# Side-chain replacements in a nanobody against a Woesearchaeota Toprim domain protein

The starting design was a 113-residue nanobody (VHH), modelled against a mostly helical surface of a Toprim domain-containing protein from Candidatus Woesearchaeota. All structures and effects on binding described here came from computation, not experiment. Numbering is sequential along each chain and follows no antibody scheme.

Target sequence: MRKIQNIKMFYTQQELLELLNKIKEEDILIIVEGKKDKAALENFEIKNIKILNGKDIWNRCEEIAQNNEEVIILTDFDKKGKELYSKIAKNCEKLGIKVNKIYREQLQKHTKLSHIEGLKTYMENLE

Starting nanobody: DVQLQASGGGSVQAGGSLRLSCVASQNIRKFVFMGWYRQVPGSQRERVALIYGKVAIYAGSVEGRFTISRDNAKNSIYLQMNNLKPEDSAVYYCRAYSKRDYWGQGTQVTVSS

Here is the predicted structure of the unmutated complex.
């Protein structure tokens, strides 16, 4: 028997749109893995996006640090995406960039989304 | 406060077309999303179409027949309704959402056999 637990609640369509709108309004640089991930976010008017795959992470984070004090990292939620997240976050932190975890954690907790590129289709099938 | 003015309703024969318009008194970029809902007497309002950015979402009963669109310069959304059926008869309301709901006054659509 569970004593005190917050039951995980998946977002409705409206709640997910509200989260995406908050991401858009923050206008914090968002790091994604590829072009399809960027395009998926752009469908929702999120435009401050940089693609960063597993190559040359340090130098790319150095470039980011020149103009950004904070980033959001939205790599996929599978094993490979979590590994890439950890590499990017470690390099950003060494360079003094704040890694904002709020939105990634909310997407992980409140959606069944596995890949960022699938966001539009996922949204279209929600109620 | 925000005002939404819906227009374009009317009477049409089955198979016909109508185009609804909704003009907002403020910049529609401020809204998280906008949409069209409809209601027949004695029933709850039902979502017909919703638009956020490039994403348009439709009720299954209207998919392929209705198209929602947005014109930021005119502070307007539209609902193009093609191949209308008698069951599409309702009062159509536009909705805008940003922290709270804003509703238009509605426009009657009547589709006769």
């Amino acid at each position: 028997m569970r004593k005190i637990q917050n039951i995980k609640m998946f977002y409705t369509q409206q709640e997910l749109l509200e989260l995406l709108n908050k991401i858009k309004e923050e206008d914090i640089l968002i790091i994604v893995e590829g072009k399809k991930d960027k395009a998926a976010l752009e469908n929702f008017e999120i435009k401050n996006i940089k693609i960063l795959n597993g190559k040359d992470i340090w130098n790319r984070c150095e470039e980011i640090a020149q103009n950004n004090e904070e980033v959001i990292i939205l790599t996929d939620f599978d094993k490979k995406g979590k590994e890439l997240y950890s590499k990017i976050a470690k390099n950003c932190e060494k360079l003094g960039i704040k890694v904002n975890k709020i939105y990634r954690e909310q997407l992980q907790k409140h959606t069944k989304l596995s890949h960022i590129e699938g966001l539009k289709t996922y949204m279209e099938n929600l109620e | 406060d925000v005002q939404l003015q819906a227009s374009g309703g009317g009477s049409v024969q089955a198979g016909g077309s109508l185009r609804l318009s909704c003009v907002a008194s403020q910049n529609i970029r401020k809204f998280v999303f906008m949409g069209w809902y409809r209601q027949v007497p004695g029933s709850q309002r039902e979502r017909v179409a919703l638009i956020y950015g490039k994403v348009a979402i439709y009720a299954g009963s209207v998919e392929g027949r209705f198209t929602i669109s947005r014109d930021n310069a005119k502070n307007s959304i539209y609902l193009q309704m093609n191949n209308l059926k008698p069951e599409d008869s309702a009062v159509y309301y536009c909705r805008a959402y940003s922290k709270r709901d804003y509703w238009g006054q509605g426009t009657q659509v009547t589709v006769s056999s």

The binder's CDR1 residues Val32 and Phe33 lay against a target helix carrying Gln14, Leu17 and Asn21. From CDR3, Arg95 and Tyr97 hydrogen-bonded to target Gln14 and Glu18, respectively, while framework Arg47 bonded to target Gln13. CDR2 residues Tyr52, Lys54, Val55 and Ile57 spread from target Leu17, Asn43 and Phe44 across to Gln13 and Glu124.

Each variant was built on and compared with the reference, meaning the best design up to that point.

## Val32Phe

Val32Phe in CDR1 was predicted to impair binding severely. Valine had rested against target Leu17 and Asn21, whereas the phenylalanine variant could not be placed reliably. A rigid ring may have been too bulky so close to the helix. Valine stayed.

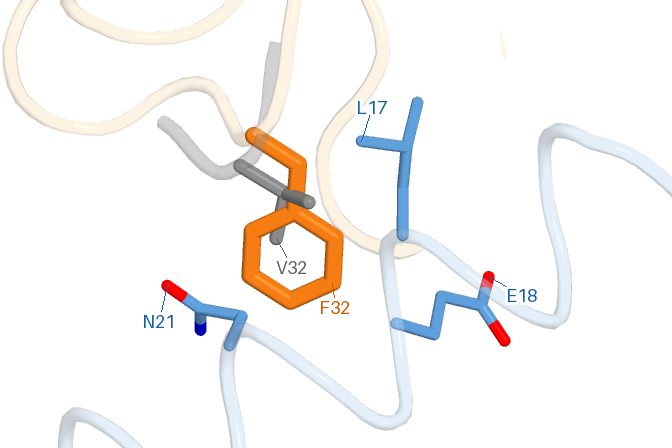
Val32Phe with target Leu17, Glu18 and Asn21, with the old side chain gray, the new one orange and target residues blue. Here and below, any dashes link polar atoms that lie close in one sampled model; some don't hold up in repeat predictions, and the text doesn't count them.

## Tyr97Leu

With Tyr97Leu in CDR3, the modelled interaction got weaker. Tyrosine had both touched and hydrogen-bonded to target Glu18. Leucine lay against target Gln14 and Glu18 but had no group to form that bond, a likely part of the cost. Binder Val32 also lost touch with target Leu17, and the replacement was dropped.

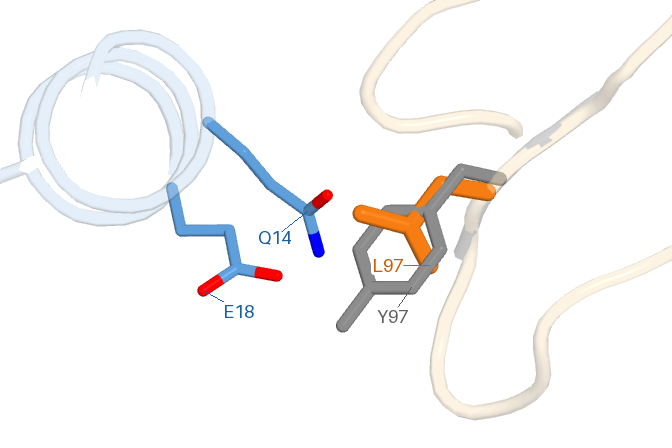
Tyr97Leu with target Gln14 and Glu18.

## Phe33Leu and Gly53Ala

Combining Phe33Leu in CDR1 with Gly53Ala in CDR2 gave a variant that scored far below the reference, with no trustworthy binding pose. Phe33 had covered target Gln14 and Leu17, while Gly53 only grazed target Asn43 and Glu45. Losing the ring or restricting the loop's backbone could each have hurt, and neither replacement was kept.

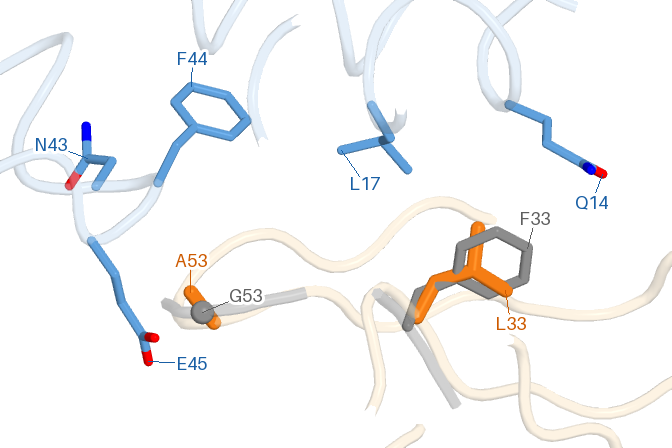
Phe33Leu and Gly53Ala with target Gln14, Leu17, Asn43, Phe44 and Glu45.

## Val55Ala and Ile57Leu

The CDR2 pair Val55Ala and Ile57Leu was predicted to improve binding. Valine had leaned on target Asn43 and Phe44; alanine kept the Phe44 contact and formed a backbone-to-backbone hydrogen bond with Asn43, while binder Lys54 lost its equivalent bond. Isoleucine had touched target Gln13 and Glu124, whereas leucine lay along target Lys120, Met123 and Glu124.

Binder Arg47 and Leu50 also settled against target Gln13, and Arg47 bonded to the backbone of target Leu126, although binder Val32 lost its contact with target Leu17. CDR2 seemed to have found a better seat, and the pair became part of the reference.

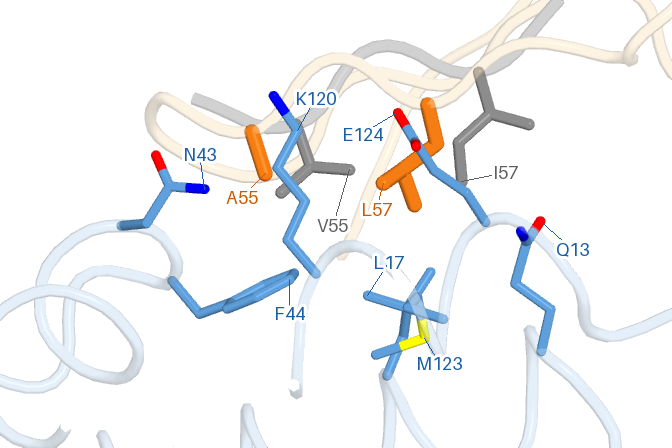
Val55Ala and Ile57Leu with target Gln13, Leu17, Asn43, Phe44, Lys120, Met123 and Glu124.

## Tyr58Ser

The modelled interface improved with Tyr58Ser in CDR2. Tyrosine had only brushed target Glu124, and serine made no lasting contact, so the benefit was probably indirect. Binder Lys54 regained its backbone bond to target Asn43, and a close approach between the negative charges of binder Glu63 and target Glu124 disappeared in this model. Ser58 was carried forward.

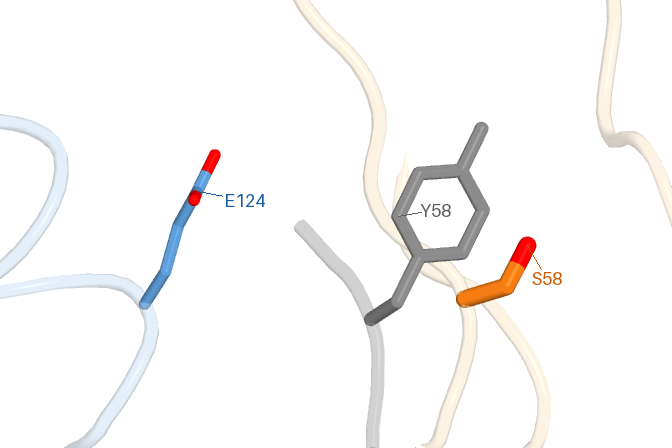
Tyr58Ser with target Glu124.

## Tyr97Arg

The CDR3 variant Tyr97Arg was expected to be a weaker binder. Tyrosine had lain against target Gln14 and Glu18. Arginine might seem a natural partner for Glu18, but it formed no salt bridge and merely skimmed target Glu42. A flexible positive side chain apparently could not stand in for the ring, so tyrosine remained.

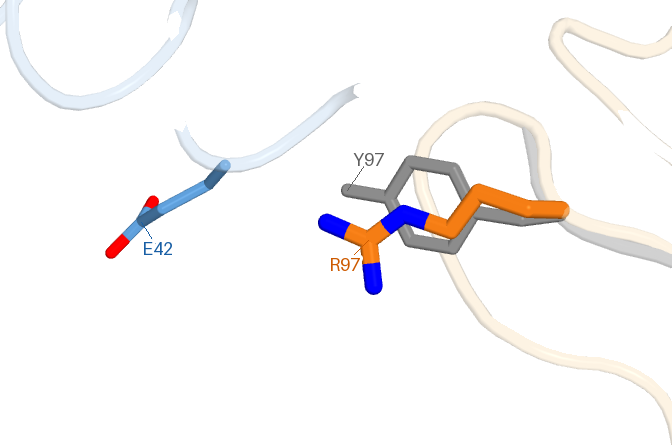
Tyr97Arg with target Glu42, with the old binder superimposed on the new pose.

## Leu57Ile

The CDR2 reversion Leu57Ile scored below the reference. Leucine's steady contact in the reference model was target Glu124, and isoleucine touched both Met123 and Glu124, so the contacts did not explain the decline. The comparison did isolate a preference for leucine in this background, perhaps because it branches farther from the backbone. Leu57 was retained.

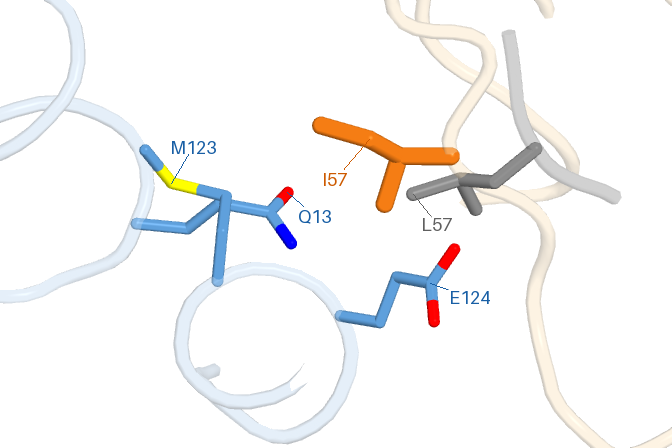
Leu57Ile with target Gln13, Met123 and Glu124.

## Phe33Tyr, Gly53Tyr and Leu57Gly

With Phe33Tyr in CDR1 and Gly53Tyr and Leu57Gly in CDR2, the modelled interaction got much weaker, and no dependable pose emerged. The set added a hydroxyl to the ring facing target Gln14 and Leu17, introduced bulk near target Asn43 and Glu45, and removed the side chain touching target Glu124. The effects could not be separated, and all three were discarded.

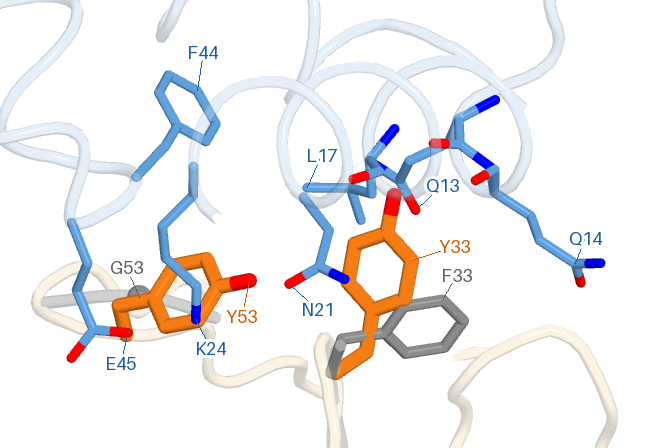
Phe33Tyr and Gly53Tyr with target Gln13, Gln14, Leu17, Asn21, Lys24, Phe44 and Glu45, with the variant overlaid on the earlier design's pose.

## Arg95Tyr

Arg95Tyr in CDR3 made the modelled interface deteriorate sharply. Arginine had hydrogen-bonded to target Gln14, which tyrosine scarcely reached, and binder Tyr97 lost its contact with that glutamine too. Arginine's long reach and hydrogen-bond donors probably helped hold this part of CDR3 against the helix, and it stayed.

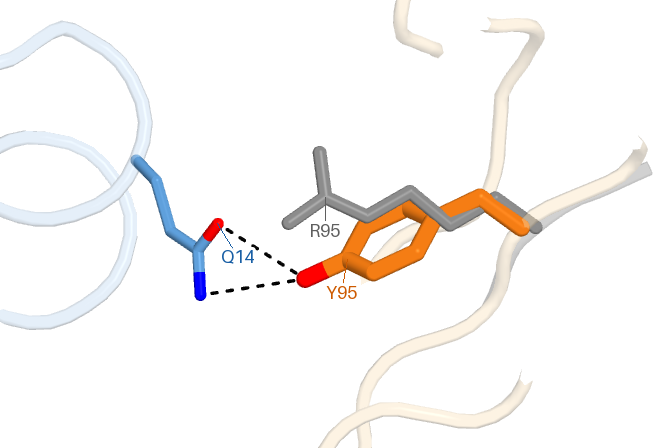
Arg95Tyr with target Gln14.

## Tyr97Asn

The CDR3 replacement Tyr97Asn was predicted to impair binding heavily. The ring had covered target Gln14 and Glu18, and with asparagine the complex had no convincing arrangement. An amide can donate hydrogen bonds, but this one was probably too short and offered too little surface. The reference was unchanged.

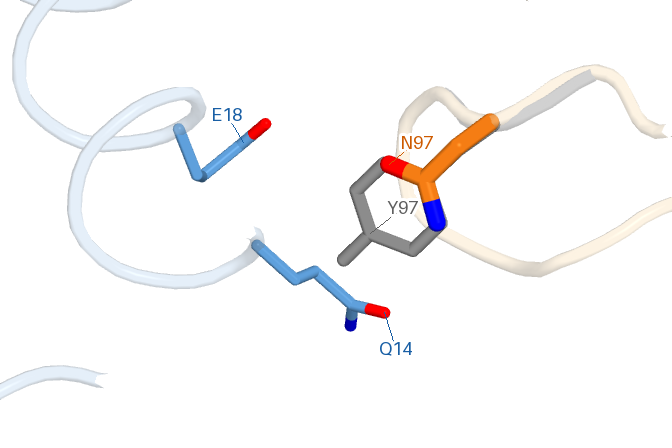
Tyr97Asn with target Gln14 and Glu18, with the variant overlaid on the earlier design's pose.

## Phe33His

Phe33His in CDR1 scored far below the reference. Histidine kept phenylalanine's contact with target Leu17 but lost the one with target Gln14, as did binder Tyr97. New contacts from binder Leu50 to target Leu17 and binder Ala55 to target Asn43 did not compensate. The smaller, more polar ring appeared to be a poor cover for this patch and was not adopted.

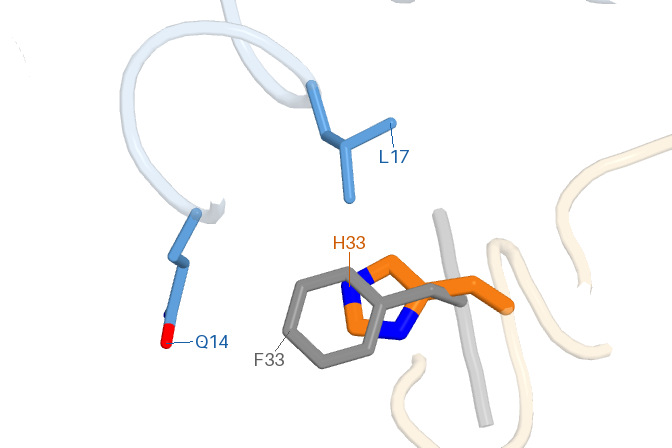
Phe33His with target Gln14 and Leu17.

## Lys30Ser, Val32Ile and Leu50Val

The variant with Lys30Ser and Val32Ile in CDR1 and Leu50Val in CDR2 was expected to be a stronger binder. Neither residue at position 30 engaged the target steadily, and both at position 50 only grazed target Gln13 and Leu17. Valine at 32 had touched target Leu17 and Asn21, while isoleucine touched just Asn21.

Binder Leu57 gained a contact with target Phe44, hinting at a small adjustment in fit, but the contacts offered no clear explanation. All three replacements entered the reference, with none individually credited.

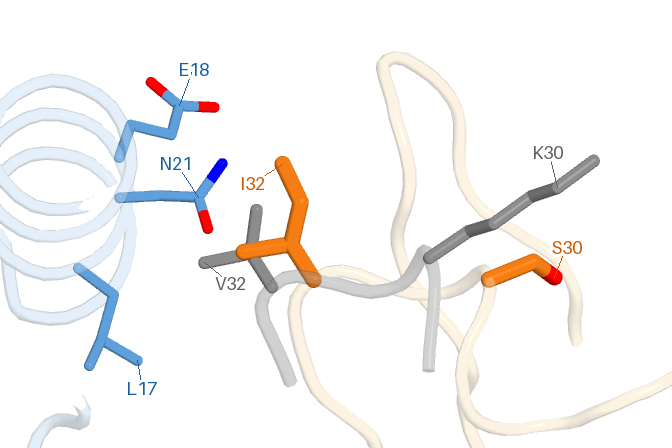
Val32Ile and Lys30Ser with target Leu17, Glu18 and Asn21.

## Ile32Asn, Phe33Val and Lys54Arg

Together, Ile32Asn and Phe33Val in CDR1 and Lys54Arg in CDR2 greatly weakened the modelled interaction. The nanobody adopted a different pose. Position 32 left target Asn21 to hydrogen-bond with Asn43 and Lys120, and position 33 left target Gln14 and Leu17 to graze Asn43.

Lys54 had sat loosely near target Glu42, Asn43 and Glu45, whereas arginine made a backbone hydrogen bond to target Gln13 and a salt bridge with target Glu127. These polar contacts apparently could not make up for the original hydrophobic fit, and the set was rejected.

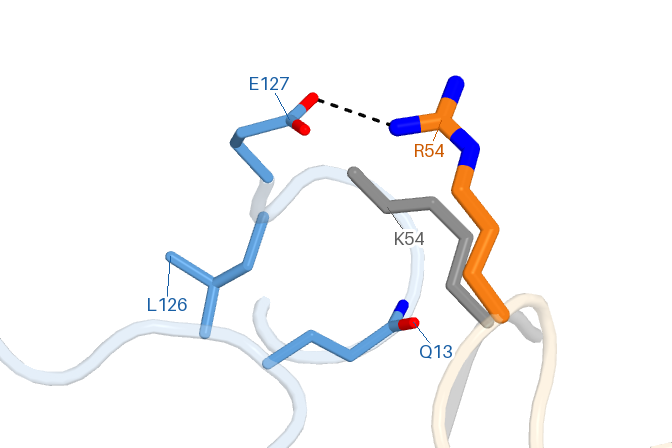
Lys54Arg with target Gln13, Leu126 and Glu127, with the old binder superimposed on the new pose.

## Tyr52Phe, Gly53Trp and Tyr97Leu

Tyr52Phe and Gly53Trp in CDR2, with Tyr97Leu in CDR3, were predicted to impair binding greatly. Here too the pose changed. Tyr52 had touched target Leu17, Asn21 and Phe44 and hydrogen-bonded to Asn21; phenylalanine instead lay among target Gln13, Phe44, Lys120, Met123 and Glu124.

Position 53 moved from near target Glu45 to Glu124, and position 97 gave up its bonds to target Gln14 and Glu18 for contact with Asn43. Tyr97Leu had already scored poorly alone, but its share here was unknown. None was kept.

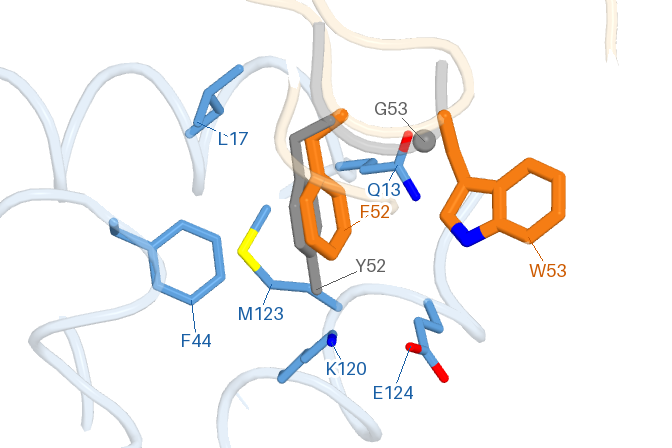
Tyr52Phe and Gly53Trp with target Gln13, Leu17, Phe44, Lys120, Met123 and Glu124, with the old binder superimposed on the new pose.

## Tyr52Ser

Tyr52Ser in CDR2 scored above the reference. Serine gave up tyrosine's packing and its bond to target Asn21, only brushing target Leu17, Asn43 and Phe44. Binder Leu57 also lost contact with target Leu17 and Phe44.

In exchange, binder Ile32 reached target Leu17, and framework Arg70 formed a salt bridge with Glu45 in a target loop. The ring, for all its contacts, may have kept neighbouring residues from settling. Ser52 joined the reference.

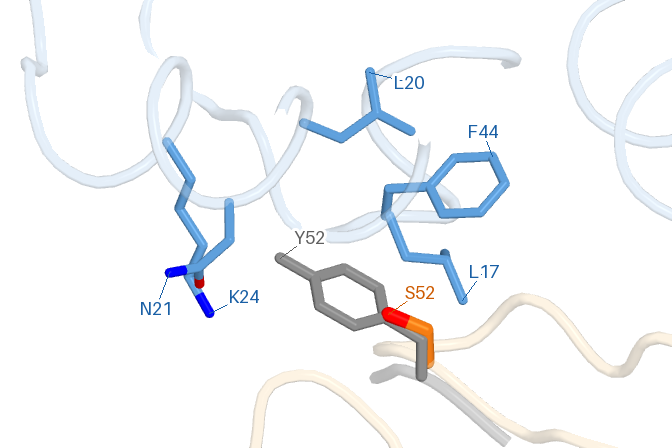
Tyr52Ser with target Leu17, Leu20, Asn21, Lys24 and Phe44.

## Ile32Arg and Phe33Tyr

The modelled interface deteriorated badly with Ile32Arg and Phe33Tyr in CDR1, leaving no credible pose. Ile32 had rested on target Leu17, Glu18 and Asn21, and Phe33 on target Gln14 and Leu17. Both replacements added bulk and polarity around that leucine, so either could have been responsible. The pair was dropped.

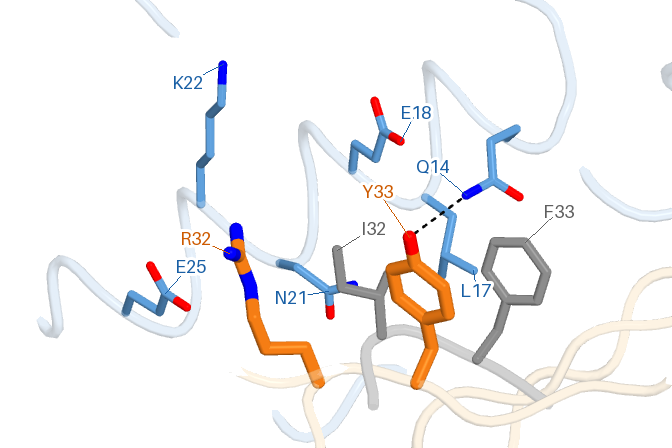
Ile32Arg and Phe33Tyr with target Gln14, Leu17, Glu18, Asn21, Lys22 and Glu25.

## Tyr97Asp

The CDR3 variant Tyr97Asp was expected to be a far weaker binder. Tyrosine had packed against and hydrogen-bonded to target Gln14 and Glu18, while aspartate yielded no reliable complex. Its charge may have repelled Glu18, but neutral asparagine had also fared very poorly, so loss of the ring may have been enough. Tyr97 stayed.

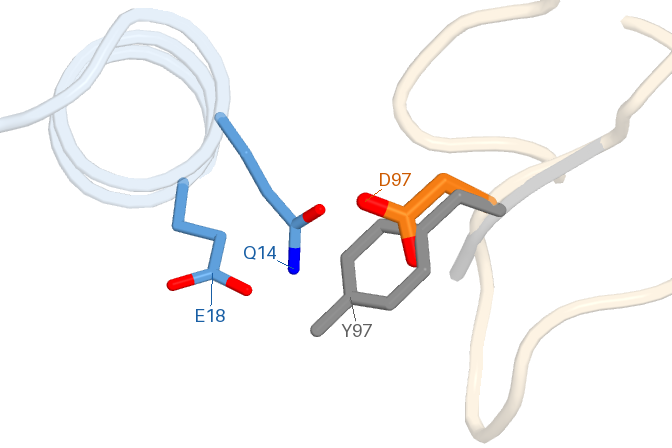
Tyr97Asp with target Gln14 and Glu18, with the variant overlaid on the earlier design's pose.

## Phe33Trp

With Phe33Trp in CDR1, the modelled interaction got weaker. Both rings touched target Gln14 and Leu17, so the contacts did not account for the difference. Tryptophan cost less than histidine had in an earlier background, suggesting a site that suited a hydrophobic ring of phenylalanine's size. Phe33 was retained.

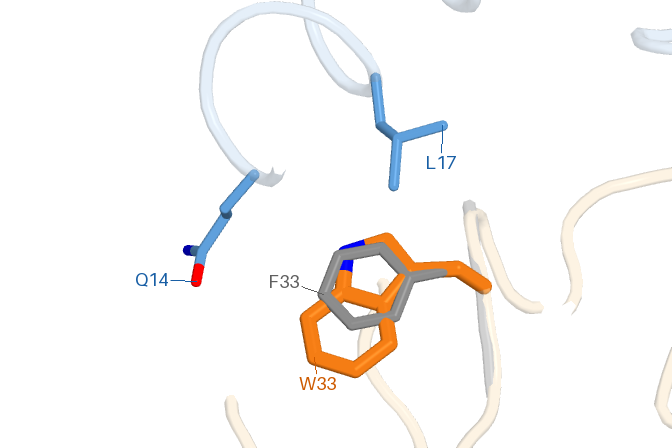
Phe33Trp with target Gln14 and Leu17.

## The resulting design

The best design carried Lys30Ser, Val32Ile, Leu50Val, Tyr52Ser, Val55Ala, Ile57Leu and Tyr58Ser. It scored far above the start, and its interface was predicted with confidence.

Final nanobody: DVQLQASGGGSVQAGGSLRLSCVASQNIRSFIFMGWYRQVPGSQRERVAVISGKAALSAGSVEGRFTISRDNAKNSIYLQMNNLKPEDSAVYYCRAYSKRDYWGQGTQVTVSS

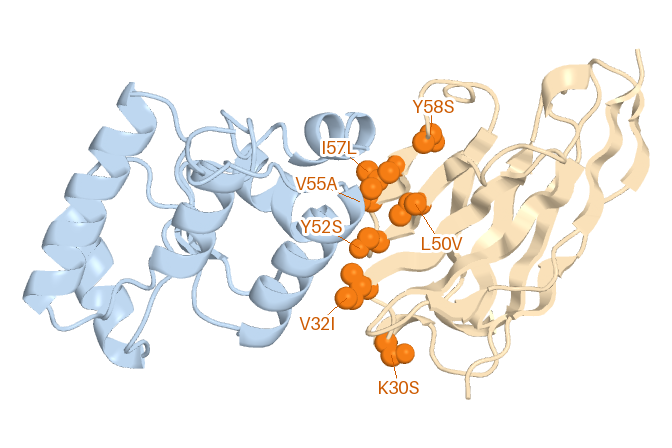
The whole final complex, with the target pale blue, the binder pale orange and side chains that differ from the start as orange spheres.

## What this target wants from a binder

On the target helix running through Gln13 to Asn21, the predictions favored hydrophobic cover for Leu17 with hydrogen bonds alongside. That meant a compact aliphatic residue at binder position 32 and phenylalanine at 33. It also meant Arg95 reaching target Gln14, and Tyr97 offering both a ring and a hydroxyl to target Gln14 and Glu18.

In CDR2, they favored small side chains: serine at 52 and 58, and alanine at 55, though that was never tested alone. The backbones of binder Lys54 and Ala55 bonded to target Asn43, and that of Ala56 to target Lys120. Leucine was preferred over isoleucine at 57, against target Lys120, Met123 and Glu124. The framework contributed too, with Arg47 bonding to target Gln13 and the Leu126 backbone, and Arg70 pairing with target Glu45. Binder Glu63 again lay near target Glu124 in the final model, a possible repulsion that was never tested directly.

The predictions argued against an aromatic ring at binder position 32 and against the substitutes tried for Phe33, Arg95 and Tyr97, especially short polar residues at 97. Replacing Gly53 also went with large predicted losses, but only ever alongside other replacements, so keeping it was the cautious choice.